User: The target is an N-acetyltransferase from Streptococcus.

Target sequence: MTVKPLVAFAQNTHIETERLKLRPMVAADLDDYHAFTSDDELLKYNYHAHKDKRESLEGLVMYNMASPLGRYAIELKENQRMIGNIVLYLNDEQDVASIGYTLHVNYHHQGYAIEAALALKELFWEVADLKILTASCDSRNNASEKVMKKLGMQLVRRREGAKNLRGEIVTMLDYEIRKPVNEV

Starting binder: SAKYTFEELEEVAAKIKEAFKKAKKLLKEYKETGDEEVLKKLIKQSDVVMKLWDLYREMIVDLFTA

The predicted pose of the binder on its target:
Amino acid sequence: MTVKPLVAFAQNTHIETERLKLRPMVAADLDDYHAFTSDDELLKYNYHAHKDKRESLEGLVMYNMASPLGRYAIELKENQRMIGNIVLYLNDEQDVASIGYTLHVNYHHQGYAIEAALALKELFWEVADLKILTASCDSRNNASEKVMKKLGMQLVRRREGAKNLRGEIVTMLDYEIRKPVNEV
Amino acid sequence: SAKYTFEELEEVAAKIKEAFKKAKKLLKEYKETGDEEVLKKLIKQSDVVMKLWDLYREMIVDLFTA
């Protein structure tokens, strides 16, 4: 029997994978968090990089501590460092979750993003009454699109003329995957 | 039966709101001053906020799955 997604998030604030711990972000993560949120090249398809640790601390407080359910630090077990974050955003009806992640550039191309994303998808499809997983990326962000494809997601919409968080006019790719409906 | 009540859940939610208001004030002060003592207070206050969230999560699980 499944539960409402928000209850499932409350039940599963700590998730372990082969190489990763997914856990709540804390203020002590500031230095590791800043290391990737201050990288302007890394964030070129997302938001403006943080100029200093005060901006990163604001991000931790105002977004991650204000509403922590569904938001995870990605901690690498090997060195116990936060190497990124991954978030599930629920719609009001709690039947759709949008997934987003950021990973420090030094940890790209090692399967960490897909490992974290698969862990969330598989767990919450098993335990939560969640119907659809979605994700979106800038059409130029090939790495993010590859992760979406590896999750088994399919492109459902191209939004030409969209305005991104940096004020640029871009094409956004919307991907989704539906939970199989024939399980009882 | 549930260990907690919905009234107790609402009380913790209110405590979270008040604790978070204090954290926001400390954040604003730190952004304006760069004072290390304010940062230390903010870190301690963030631990208070997160402990209240941990209690809130426990109550949610109890009330909706018991």
């Amino acid at each position: 029997m499944t539960v409402k997604p928000l209850v499932a998030f409350a039940q599963n604030t700590h998730i372990e994978t082969e190489r990763l711990k997914l856990r709540p972000m804390v203020a002590a993560d500031l230095d590791d968090y800043h290391a990737f949120t201050s990288d302007d090249e890394l964030l070129k398809y997302n938001y403006h990089a943080h100029k200093d640790k005060r901006e990163s601390l604001e991000g931790l407080v105002m977004y991650n501590m204000a509403s922590p359910l569904g938001r995870y630090a990605i901690e690498l077990k090997e060195n116990q460092r936060m190497i990124g974050n991954i978030v599930l955003y629920l719609n009001d009806e709690q039947d759709v979750a949008s997934i987003g992640y950021t990973l420090h550039v030094n940890y790209h191309h090692q399967g960490y993003a897909i490992e974290a994303a698969l862990a969330l998808k598989e767990l919450f499809w098993e335990v939560a009454d969640l119907k659809i997983l979605t994700a979106s990326c800038d059409s130029r962000n090939n790495a993010s699109e590859k992760v979406m494809k590896k999750l088994g997601m399919q492109l459902v919409r191209r939004r030409e003329g969209a305005k991104n968080l940096r004020g640029e006019i871009v094409t956004m790719l919307d991907y989704e995957i539906r939970k199989p409906v024939n399980e009882v | 039966s549930a260990k907690y009540t919905f009234e107790e859940l609402e009380e913790v939610a209110a405590k979270i709101k008040e604790a978070f208001k204090k954290a926001k004030k400390l954040l604003k002060e730190y952004k304006e001053t760069g004072d290390e003592e304010v940062l230390k207070k903010l870190i301690k206050q963030s631990d208070v906020v997160m402990k209240l969230w941990d209690l809130y999560r426990e109550m949610i699980v109890d009330l909706f799955t018991a």

Model: All structures and outcomes here come from comparing computed predictions, not from measurements.

User: True or false: the binder mutation E18A would cost some binding.

Model: False; predicted binding is about the same. Neither side chain makes a steady target contact, though binder I60 loses its contact with target A10. The starting binder remains the reference, the best design so far.

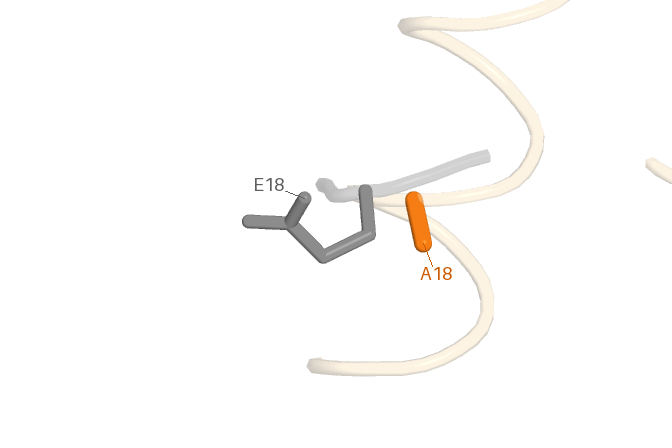
E18A, with the old side chain gray and the new one orange; target residues, blue in close-ups, are too distant to appear here. Throughout, dashed lines are the polar contacts of just the one model drawn; the text goes by what most predictions agree on, which may be fewer bonds.

User: Weaker or stronger: the binder with I43N?

Model: Weaker, by prediction. Binder I43 only grazes target A27, yet the variant cannot be placed reliably on the target. So light a contact hardly explains that.

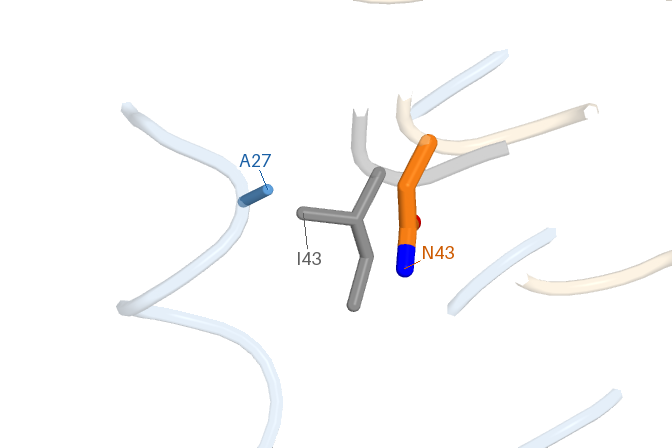
I43N beside target A27.

User: Which direction does affinity move with L42K+S46I+R57I?

Model: Sharply downward, as modelled. In the reference, binder L42 rests on target L57, S46 on target M65, and R57 on target A10, T13 and L69. The variant has no dependable binding geometry. A charge beside nonpolar target L57 may hurt, but no mutation is isolated.

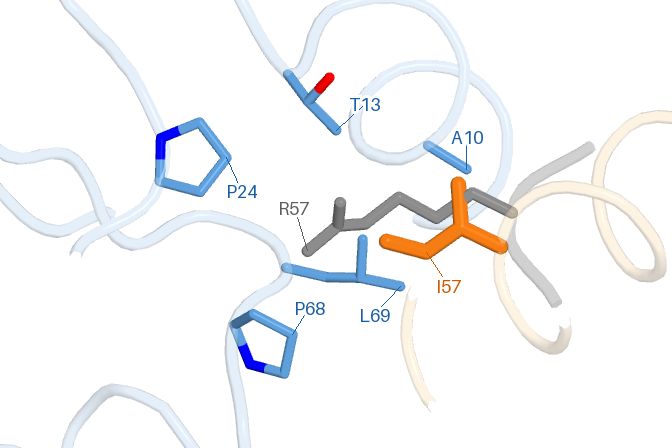
R57I with target A10, T13, P68 and L69.

User: True or false: L27I+M50E+R57I would cost some binding.

Model: True, predicted binding drops. Binder I27 keeps target E58, V61 and M62 but loses L57. Binder E50 trades target M65 and P68 for V26, while I57 keeps arginine's partners. Binder S46 and W53 also let go of target M65, and I60 of target V7, suggesting a widespread loosening.

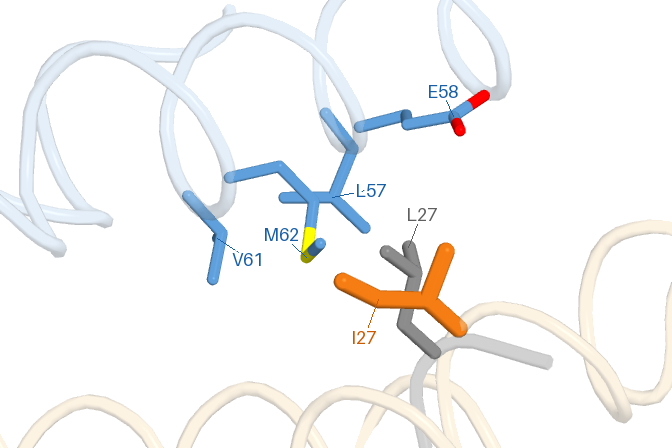
L27I with target L57, E58, V61 and M62.

User: Weaker or stronger with E58I?

Model: Much stronger in the prediction, so this becomes the reference. Binder position 58 has no steady target contact before or after. However, binder F20 gains packing against target M65, and R57 a hydrogen bond to the backbone of target A10. The benefit is probably indirect, perhaps from a shift in how the helices sit.

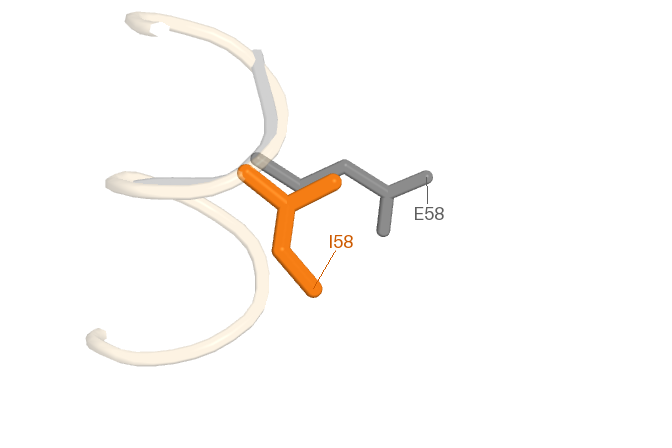
E58I, with no target residue near enough to draw.

User: Which way does affinity move with E18A+F20H+K25R?

Model: Steeply downward, by prediction. Binder F20 lies against target V61, M62, M65 and A66; histidine keeps the last two and hydrogen-bonds to the V61 backbone. Binder positions 18 and 25 form no lasting target contacts, and the contacts alone do not identify the cause.

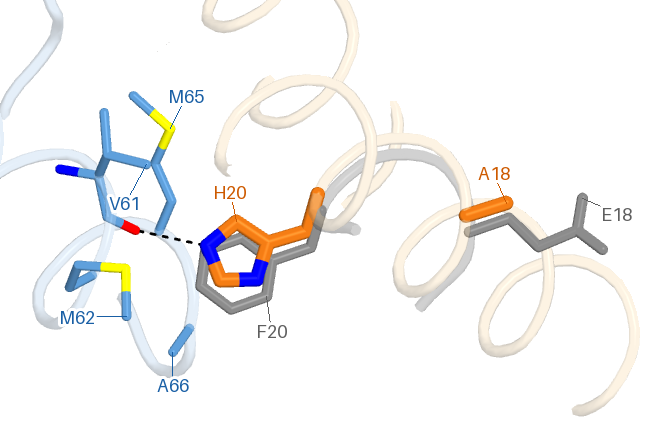
F20H and E18A with target V61, M62, M65 and A66.

User: True or false: F20W+L42F+I60R would cost some binding.

Model: True, and the computed loss is large. The variant finds no reliable placement. Larger rings may crowd the target patch around V61 and L57, where binder F20 and L42 sit, while arginine puts a charge where I60 meets the target's nonpolar V7 and A10.

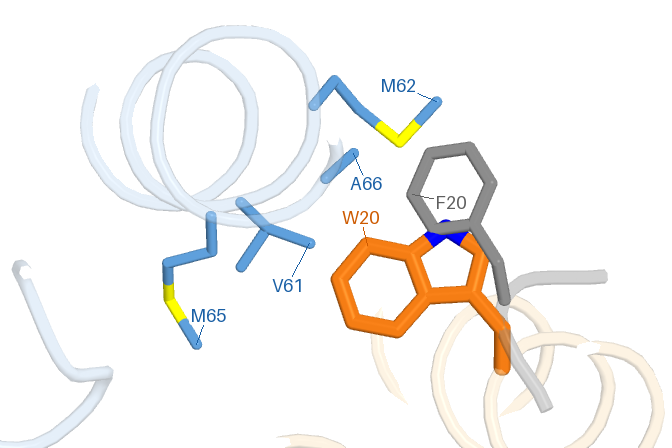
F20W with target V61, M62, M65 and A66.

User: Weaker or stronger with L9M+F20H+K24V?

Model: Stronger, as modelled, and all three mutations join the reference. Binder H20 again hydrogen-bonds to the backbone of target V61, V24 takes over lysine's contact with target M62, and position 9 stays out of the interface. Binder W53 gains target L69. Valine may suit the nonpolar methionine, but credit cannot be assigned. F20H now appears in both a gain and a loss, so its companions seem to matter.

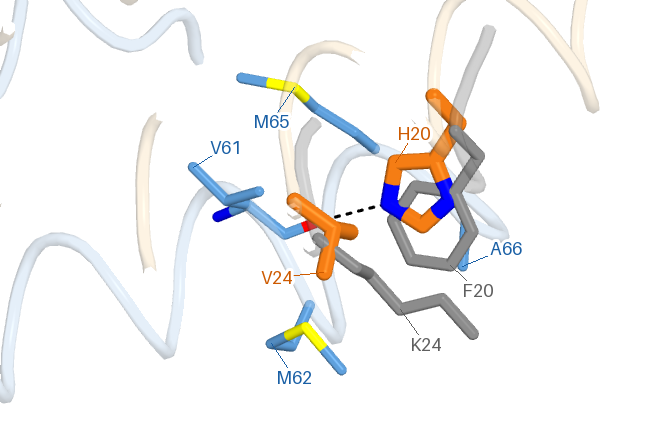
F20H and K24V with target V61, M62, M65 and A66.

User: Where does affinity go with A23P+L27I+L42F?

Model: Far downward in the prediction, with no trustworthy bound structure. Binder A23 only brushes target V61 and M65, but proline there could break the first helix. The other mutations reshape leucines that both fit against target L57 and V61.

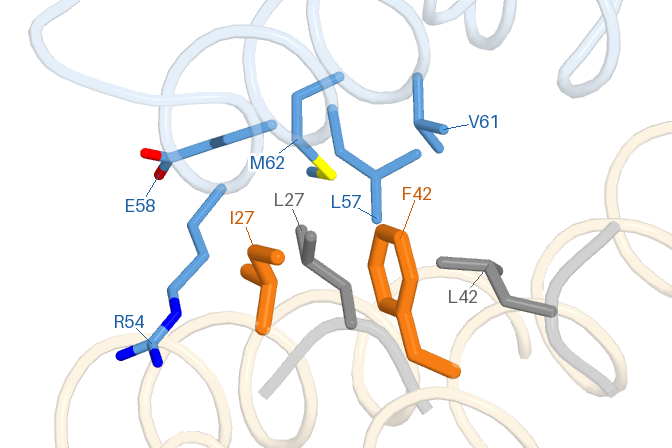
L27I and L42F with target R54, L57, E58, V61 and M62.

User: True or false: K31W+I43W+M50G would cost some binding.

Model: True, much of the predicted binding is lost. Binder W31 keeps a backbone hydrogen bond to target R54 and lies against R54 and E58, but loses lysine's salt bridge to E58. Binder position 43 swaps target A28 for A27, L30 and L57, while G50 gives up target V26, M65 and P68. Binder L27 also loses target M62, and Y30 target R54. The missing charge pair, or glycine destabilizing the helix, may outweigh the new packing.

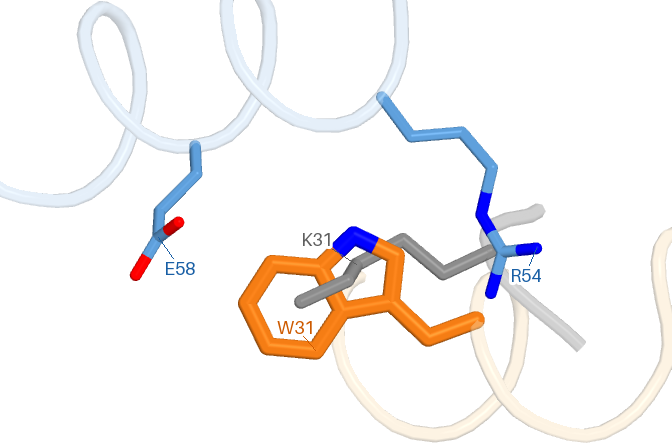
K31W with target R54 and E58.

User: Weaker or stronger with L27K+K31H+F64L?

Model: Far weaker, by prediction, and its placement is uncertain. L27K puts a charge among target L57, V61 and M62, K31H probably forfeits the salt bridge to target E58, and F64L shrinks the side chain covering target V7. Any of these could contribute.

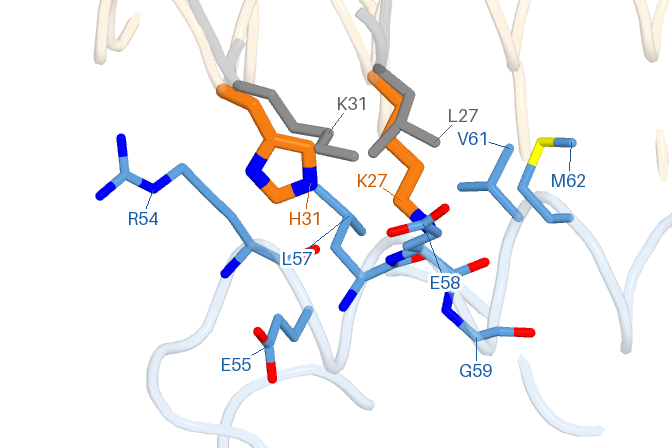
L27K and K31H, laid onto the reference's pose, with target R54, L57, E58, V61 and M62.

User: Which direction does affinity move with H20Y+K28E+M50I?

Model: Sharply downward, as computed. Binder Y20 keeps the hydrogen bond to target V61 but trades packing on M65 for V61. Binder I50 holds target V26 while losing M65 and P68, and position 28 has no steady partner either way. Binder R57 also loses its hydrogen bond to target A10, so the disturbance seems to spread.

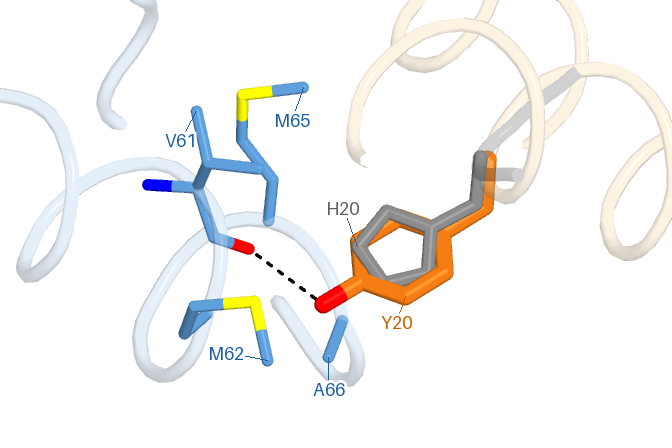
H20Y with target V61, M62, M65 and A66.

User: True or false: V24M+S46V+T65L would cost some binding.

Model: True, the predicted cost is large. Binder positions 24 and 46 still touch target M62 and M65 respectively, and L65 settles against target V3, V7 and Q11, which threonine only skims. But binder L27 loses target L57 and M62, and L42 loses target V61. The added bulk may pry these leucines away.

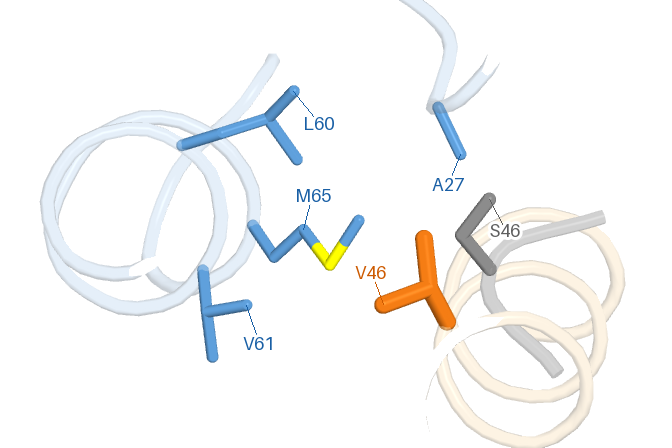
S46V with target A27, L60, V61 and M65.

User: Weaker or stronger with Q45T?

Model: Neither; expected binding is about the same, and the reference stands. Neither residue engages the target steadily, which probably explains the tolerance.

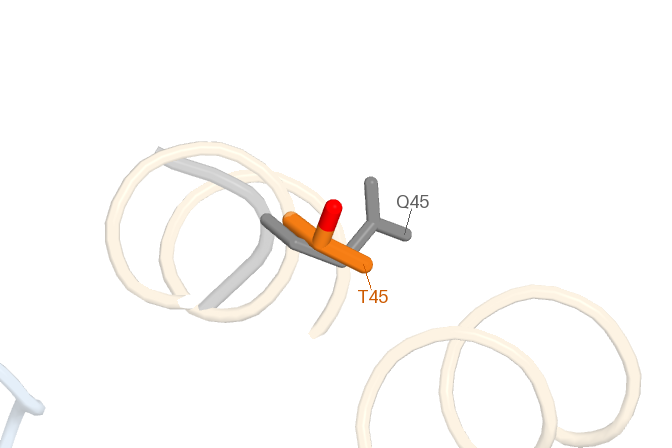
Q45T, with no target residue close enough to show.

User: Which way does affinity move with L27R+L42K+S46D?

Model: Far downward, as modelled, and no credible complex emerges. Both binder leucines rest against target L57 and V61, and S46 against target M65. Burying charges on this greasy surface probably means shedding water for little return.

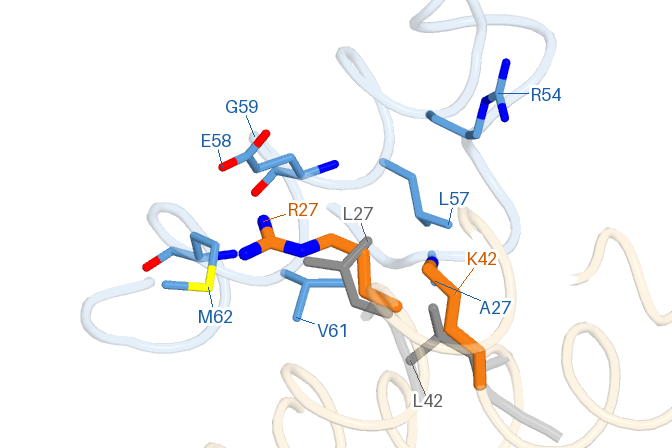
L27R and L42K, laid onto the reference's pose, with target L57, E58, V61 and M62.

User: True or false: K22E+V49I+M50A would cost some binding.

Model: False; it gains predicted binding and becomes the reference. Binder position 22 stays clear of the target, and I49 touches target M65 more lightly than valine does. Binder A50 just grazes target V26, where methionine covers V26, M65 and P68, and W53 loses its hydrogen bond to the backbone of target M65. These thinner contacts do not explain the gain.

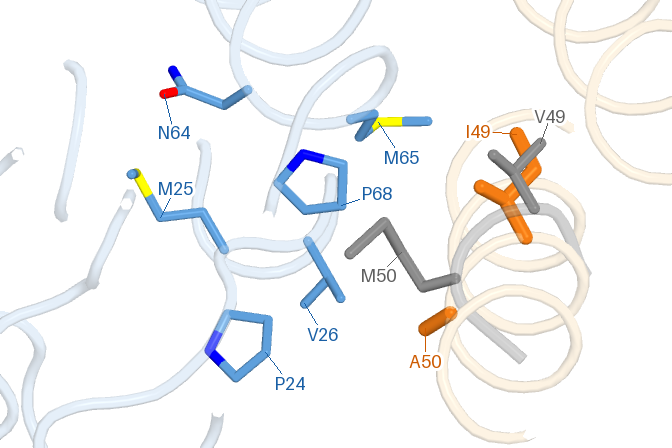
M50A and V49I with target V26, M65 and P68.

User: Which design is best overall?

Model: The one carrying L9M+F20H+K22E+K24V+V49I+M50A+E58I. It is predicted to bind far better than the starting binder, with a confidently modelled interface.

Its sequence: SAKYTFEEMEEVAAKIKEAHKEAVKLLKEYKETGDEEVLKKLIKQSDVIAKLWDLYRIMIVDLFTA

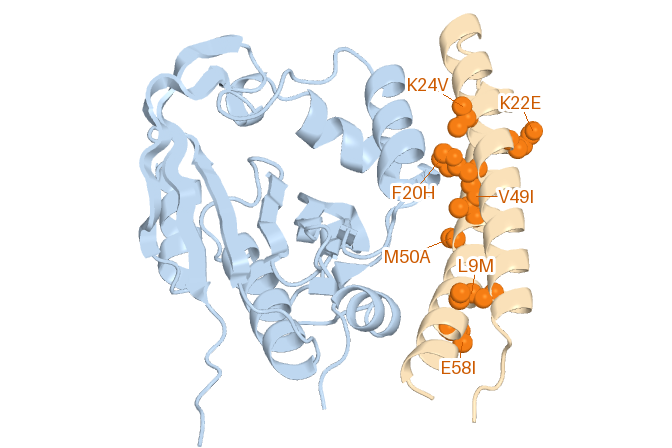
The final complex, with the target pale blue, the binder pale orange and side chains that differ from the start as orange spheres.

User: What does this target want from a binder?

Model: The predictions favor closely fitted nonpolar packing on the target helix bearing L57, V61 and M62, supplied by binder L27, L42 and V24, with Y30 and L39 alongside. Polar contacts flank it: binder K31 pairs with target E58, and H20 hydrogen-bonds to the backbone of target V61.

Along the binder's second helix, nonpolar I43 meets target A27 and A28, small S46 hydrogen-bonds to the backbone of target A27, and aromatic W53 covers target P68 and L69. Binder R57 bonds to the backbone of target A10, while hydrophobic I60, V61 and F64 cover target V7, A10 and Q11. Single mutations support isoleucine over asparagine at binder position 43, and over glutamate at 58, even though 58 lacks a steady target contact.

The predictions disfavor variants with charges at binder positions 27, 42 or 46, extra bulk at 42 or 46, a replaced K31, or proline or glycine within a helix. Those warnings come from combined mutations, so each is an inference.